# Fitting a minibinder to a blue copper domain

The surface covered in this exercise is a patch of loops and neighbouring strands on a blue (type 1) copper domain-containing protein from a Flavobacteriaceae bacterium. It mixes acidic side chains with prolines, tyrosines and other groups that offer nonpolar surface. The binder is a 94-residue minibinder.

Target sequence: MKYKVLLLILAVIAISCENDSTSDLTPETPTTPGGTSYNLGWSQSGDSIDQQLTIEVGDTVTWTWGSGTHNLEQIGDISEPGFAEGYFSSGHVYSHTFTTVGAHDYLCSPHPNTMYGTITVTE

Starting binder: QFPYSKEKQKRVAKKIEESRAEFMEEIREFKAEKKAAGKMTKELREELAMLKDIGMPDDPTLQIYLEYLEENGGSKKFMRDAKESIKEIKEFLA

Modelled complex:
């Protein structure tokens, strides 16, 4: 049995079992207005070759999967928490709000020549 | 034909090695499950379809990977085994 494939499917099911309405005493403080949102494709069709964006901390980038099955992985020196996505097919949407200044390189692991880019995050 | 700096080429090559090792394991498991079941099950068809839809890296990318292995101490036997496994994966997915 393929553990990695099964794990991807089961992760969606596990979310429905945790419906807890208990709240913490920690106050929520709004810190900033919403950032700017950017949209990119994610496929081997030519729209994902050398994606380049310069954004500010707090901005959000959204990738929409085109045809095929793809992941998204960081390959740079900078570690951005939560900036990764598993294997999905066409129509999947993944968003990430960047928190770390620097050049964030990424790719689709099996498709590194046709699906890669850099999100450059500034203060 | 290398979109990456030397440092990034090493990271790409590591990802390709992980993918090659995973594909070889999945092919071995696929063949064993098919033999045990005596037929192509629905689960096996779904797994094969996903592996084909992912596919292998193109030849220029595989060249980067093979050069990385050779530069990082790959023996003649290891290099032959890596090339043979890439060929086997491509034939399996064809």
């Amino acid at each position: 049995m393929k553990y990695k494939v099964l794990l991807l499917i089961l992760a969606v099911i596990a979310i429905s079992c945790e419906n807890d309405s208990t709240s913490d005493l920690t106050p929520e403080t709004p810190t900033t207005p919403g950032g700017t949102s950017y949209n990119l494709g994610w496929s081997q069709s030519g729209d994902s070759i050398d994606q380049q964006l310069t954004i500010e901390v707090g901005d959000t980038v959204t990738w929409t999967w085109g045809s095929g099955t793809h992941n998204l992985e960081q390959i740079g020196d900078i570690s951005e928490p939560g900036f990764a996505e598993g294997y999905f097919s066409s129509g999947h949407v993944y968003s990430h709000t960047f928190t770390t200044v620097g050049a964030h390189d990424y790719l689709c692991s099996p498709h590194p020549n046709t699906m890669y880019g850099t999100i450059t995050v500034t203060e | 034909q290398f979109p990456y700096s030397k440092e990034k080429q090493k990271r790409v090559a590591k990802k390709i090695e992980e993918s090659r090792a995973e594909f070889m394991e999945e092919i071995r498991e696929f063949k064993a499950e098919k033999k045990a079941a005596g037929k192509m099950t629905k689960e096996l068809r779904e797994e094969l379809a996903m592996l084909k839809d992912i596919g292998m890296p193109d030849d220029p990318t595989l060249q980067i990977y093979l050069e990385y292995l050779e530069e990082n101490g790959g023996s003649k036997k290891f290099m032959r085994d890596a090339k043979e496994s890439i060929k086997e994966i491509k034939e399996f997915l064809a």

All structures and binding changes here are a model's predictions, not observations. Each design makes two substitutions in the working design, meaning the best binder so far, and replaces it only if predicted binding improves. We begin with the starting binder, which the model cannot place reliably on the target.

## Along helices 1 and 2

The E33F+I54Q variant shows poorer predicted binding. Helix 1 trades a charge for an aromatic ring, and helix 2 trades a hydrophobic side chain for an amide. Neither version docks reliably, so no contacts explain the difference.

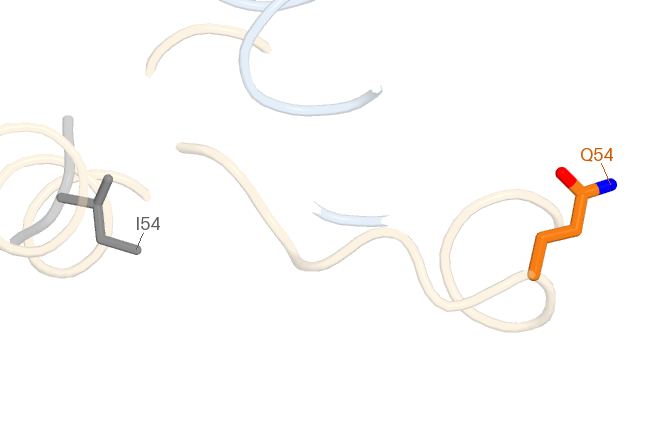
I54Q, in the scheme of gray for the old side chain, orange for the new and blue for target residues, though none is close enough to appear here. Here and below, any dashes link polar atoms that lie close in one sampled model; the discussion ignores those that don't recur across predictions.

The predicted interface for F30E+E43A is likely worse than the working design's. Replacing phenylalanine with glutamate could disturb the packing of helix 1, but the placement remains too uncertain to tell.

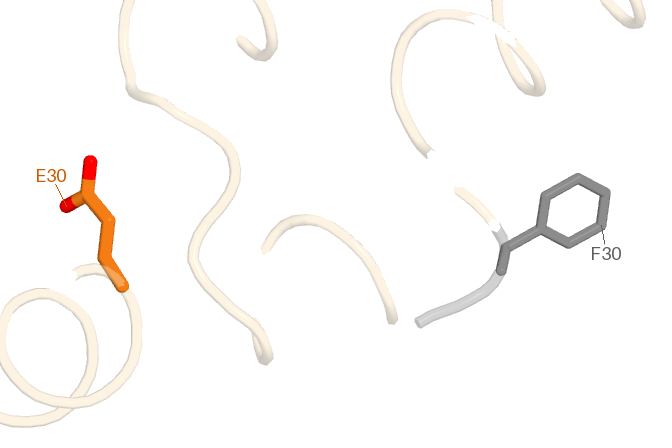
F30E, with no target residue near enough to draw.

Were the binder to take on E22M+E47F, the expected result would be a loss of binding. Each helix exchanges a glutamate for a hydrophobic residue, and the added nonpolar surface does not settle the binder onto a site.

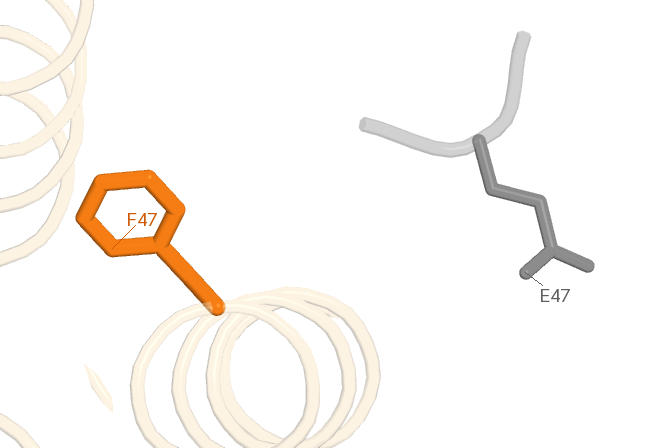
E47F, with no target residue within drawing range.

With K8F+E43Q, predicted binding comes out weaker. One positive and one negative charge disappear, and the docking stays unresolved. The starting binder remains the working design.

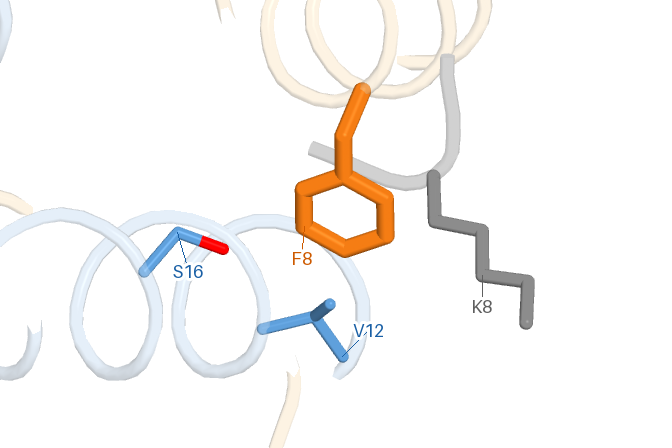
K8F, shown with target V12 and S16.

The E22K+E33K variant shows better predicted binding and becomes the working design. The binder now takes a defined position, although neither helix 1 lysine touches the target consistently. Reversing two negative charges may suit an acidic target at long range, but that is an inference, and neither substitution can be credited alone.

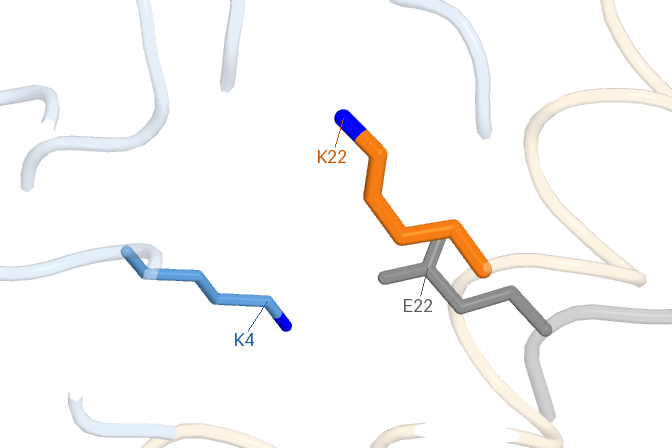
E22K, shown with target K4.

## The target's proline loop and acidic flank

The predicted interface for L48E+D58F is likely far worse than the working design's. In helix 2, L48 has no steady contact, while D58 hydrogen-bonds to target N113. Phenylalanine cannot make that bond, and glutamate may sit badly in leucine's place. The variant loses its defined position, so the two effects cannot be separated.

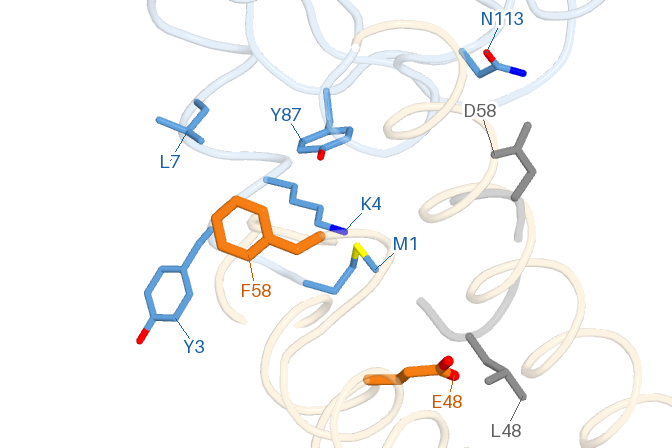
L48E+D58F, with target residues including Y87 and N113.

Were the binder to take on E47K+S75D, the model would expect a large loss of binding. Neither E47 in helix 2 nor S75 in a binder loop holds the target, yet reliable docking disappears. The contacts offer no explanation.

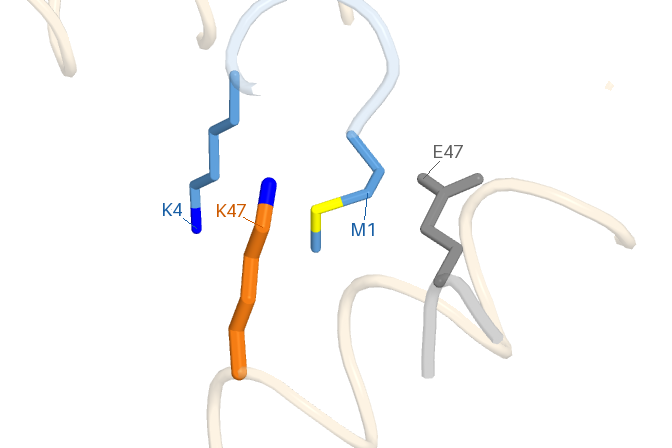
E47K, shown with target M1 and K4.

With F2M+E47Y, predicted binding comes out much weaker. F2, in the binder's N-terminal loop, also lacks a lasting target contact, and the placement again becomes uncertain. Residues outside the contact patch are not automatically free to change.

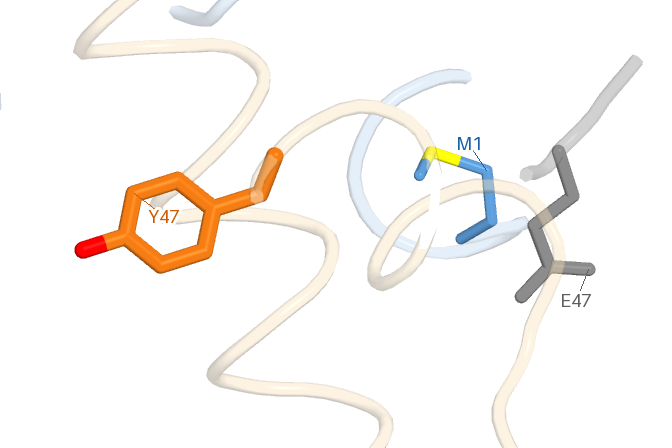
E47Y, shown with target M1.

The K8R+F23L variant shows far poorer predicted binding. In helix 1, K8 forms a salt bridge with target D105, while F23 makes no regular contact. Arginine keeps the charge but changes its shape, and leucine may support the fold less well than phenylalanine. Either could underlie the loss of a dependable pose.

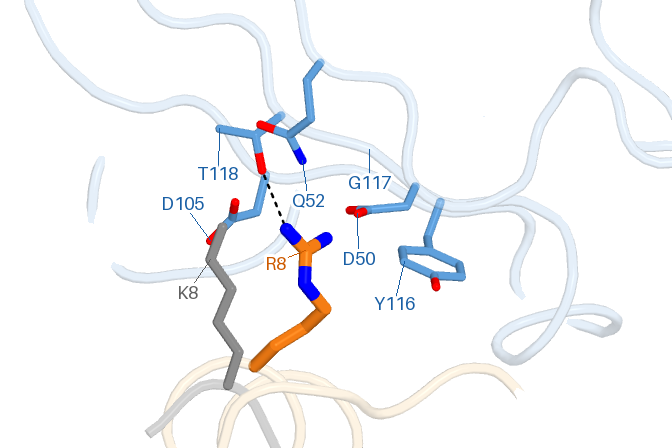
K8R, with target residues including D105, Y116 and T118.

The predicted interface for K33E+P57G is likely much worse than the working design's. The first substitution undoes one of the adopted charge reversals. The second removes a helix 2 proline that rests against target P110, and it loosens the backbone. The model can no longer place the binder, and either change could be responsible.

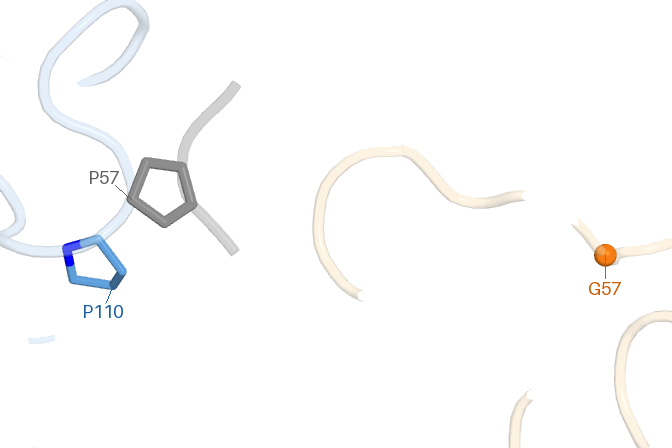
P57G, shown with target P110.

Were the binder to take on E18K+K33L, the expected result would be a large loss of binding. E18 in helix 1 lies near target E73, so lysine might relieve a repulsion, but no trustworthy pose survives to show it. This is another loss involving K33, which suggests, without proving, that its charge helps from a distance.

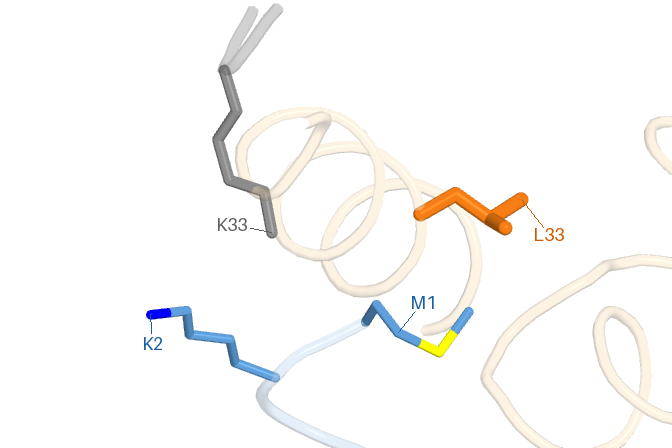
K33L, shown with target M1 and K2.

With E29M+M56K, predicted binding comes out weaker. Position 29 in helix 1 stays out of contact. In helix 2, M56 grazes target P110, whereas K56 grazes target H111. Binder I54 and P57 both lose their packing against target P110, which plausibly accounts for the decline.

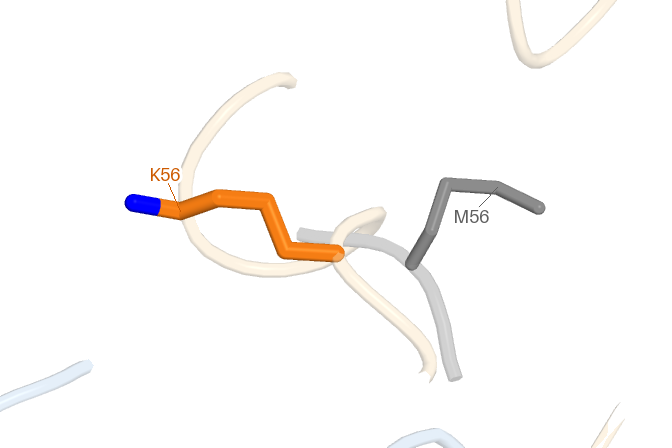
M56K, with no target residue close enough to show.

## Helix 1 and the binder's N-terminal loop

The K15Q+E47L variant shows far poorer predicted binding. K15 in helix 1 does two jobs: its side chain lies against target E73, I75 and L107, and its charged tip forms a salt bridge with that E73. Neutral glutamine cannot supply the bridge, a possible reason the docking becomes uncertain, though E47L may contribute.

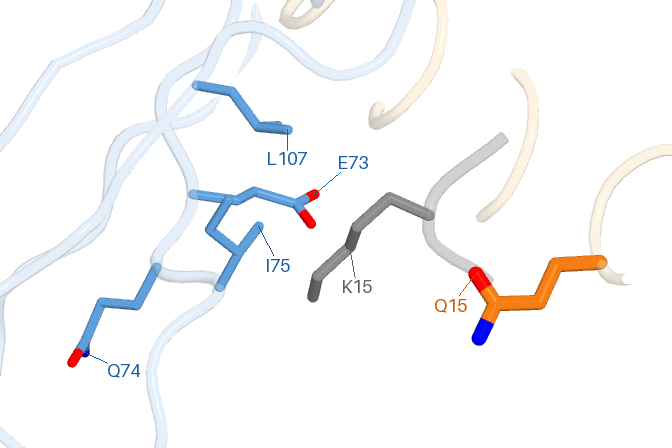
K15Q, shown with target E73, Q74, I75 and L107.

The predicted interface for P3R+Y4F is likely worse than the working design's. P3 nestles against target N113 and Y116, while R3 finds no steady partner. Y4 contacts target I75, P112 and Y116 and hydrogen-bonds to the backbone of that P112. F4, lacking the hydroxyl, keeps only the contact with target Y116. Both substitutions appear to loosen the loop's hold.

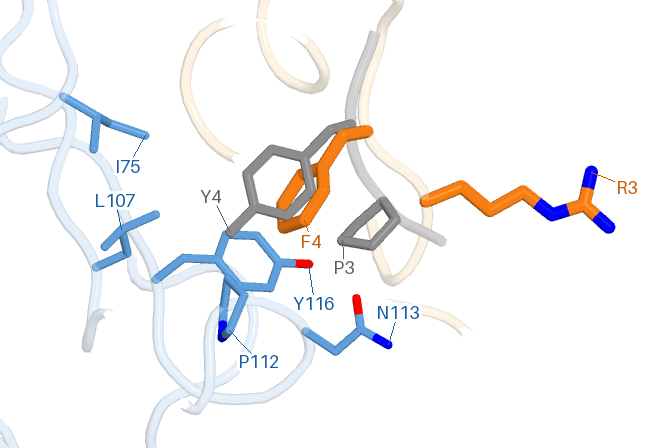
P3R+Y4F, shown with target I75, L107, P112, N113 and Y116.

Were the binder to take on K15S+M56A, the model would expect a large loss of binding. Serine has neither lysine's reach nor its charge, and alanine shortens a residue that only brushes target P110. The pose is no longer dependable. Both K15 replacements point to a need for lysine, although neither is tested alone.

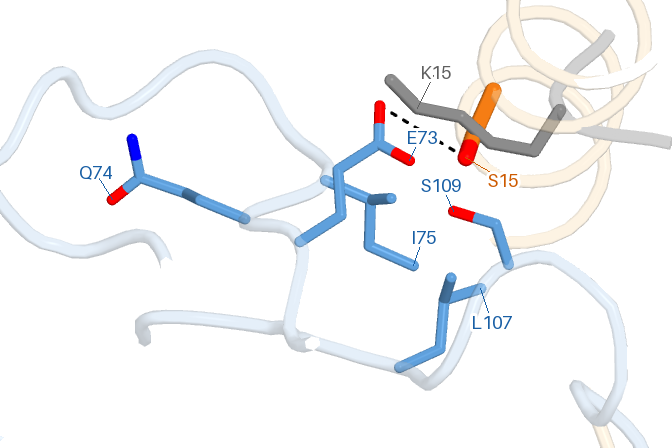
K15S, with target residues including E73, I75 and L107.

## Helix 2 against the target's proline loop

With P57G+D58F, predicted binding comes out much stronger, and this becomes the working design. G57 only skims target P110 and H111. F58 gives up the aspartate's hydrogen bond to target N113 and instead packs against target S109 and P110. Aromatic rings pair well with proline, and glycine may allow the ring to settle there.

The whole binder shifts. Q1 gains a backbone hydrogen bond to target N113, and R11 switches its salt bridge from target D77 to target D105. I16 picks up packing against target P112 as Y4 and V12 lose it. Both substitutions appeared earlier in losing pairs, so their value seems to depend on what accompanies them.

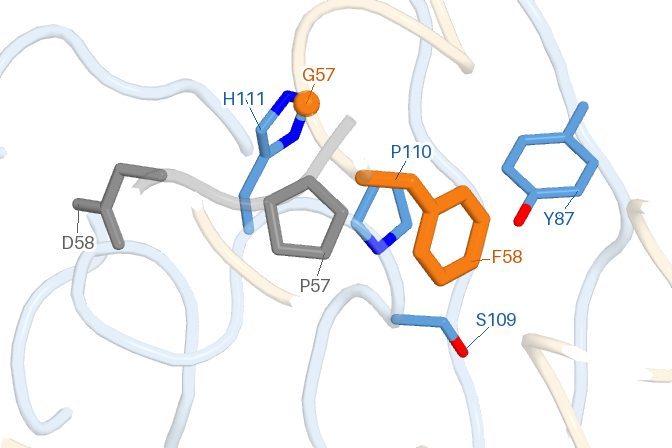
P57G+D58F, shown with target Y87, S109, P110 and H111.

The P3T+T61E variant shows far poorer predicted binding. T3 keeps only a faint touch on target Y116 in place of proline's packing against target N113 and Y116. In helix 2, T61 hydrogen-bonds to the backbone of target P110 and leans on target P112. E61 loses that bond but contacts target H111, P112 and N113, hydrogen-bonding to the last through both backbone and side chain. Elsewhere, V12 parts from target L107 and M50 from target Y87. The new polar contacts apparently cannot repay the lost fit.

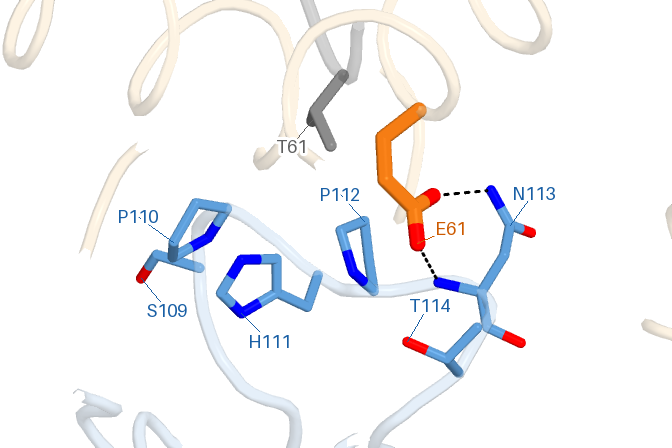
T61E, with target residues including P110, H111, P112 and N113.

## The whole interface

The best design carries E22K+E33K+P57G+D58F. Its predicted binding is far better than that of the start, and the model is confident of its interface.

Final binder: QFPYSKEKQKRVAKKIEESRAKFMEEIREFKAKKKAAGKMTKELREELAMLKDIGMGFDPTLQIYLEYLEENGGSKKFMRDAKESIKEIKEFLA

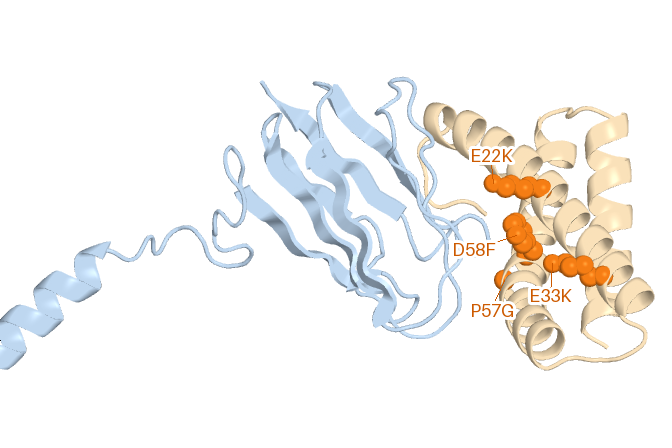
The final complex, with the target pale blue, the binder pale orange and side chains that differ from the start as orange spheres.

The predictions favor close packing around the target's proline loop. Helix 2 supplies I54 and aromatic F58, beside G57, against target P110, with the small hydroxyl-bearing T61 bonding to that proline's backbone. Nearby, M50 and I54 cover target T69 and Y87, and D53 hydrogen-bonds to target T69. From helix 1, hydrophobic V12 and I16 meet target L107 and P112 respectively, and S19 bonds to target S109.

On the acidic flank, they favor long, positive side chains: K8 and R11 for target D105, and K15 for target E73. Lysines at binder positions 22 and 33 are favored as a pair, despite lacking steady contacts. The N-terminal loop does best with P3 and Y4 against target Y116, keeping the tyrosine hydroxyl available for the target backbone.

The predictions argue against neutralizing K15, replacing P3, or gaining hydrogen bonds at the cost of packing. They also counsel care with outlying binder positions such as 33 and 47. Since every substitution comes with a partner, these preferences are best supported in the combinations tested.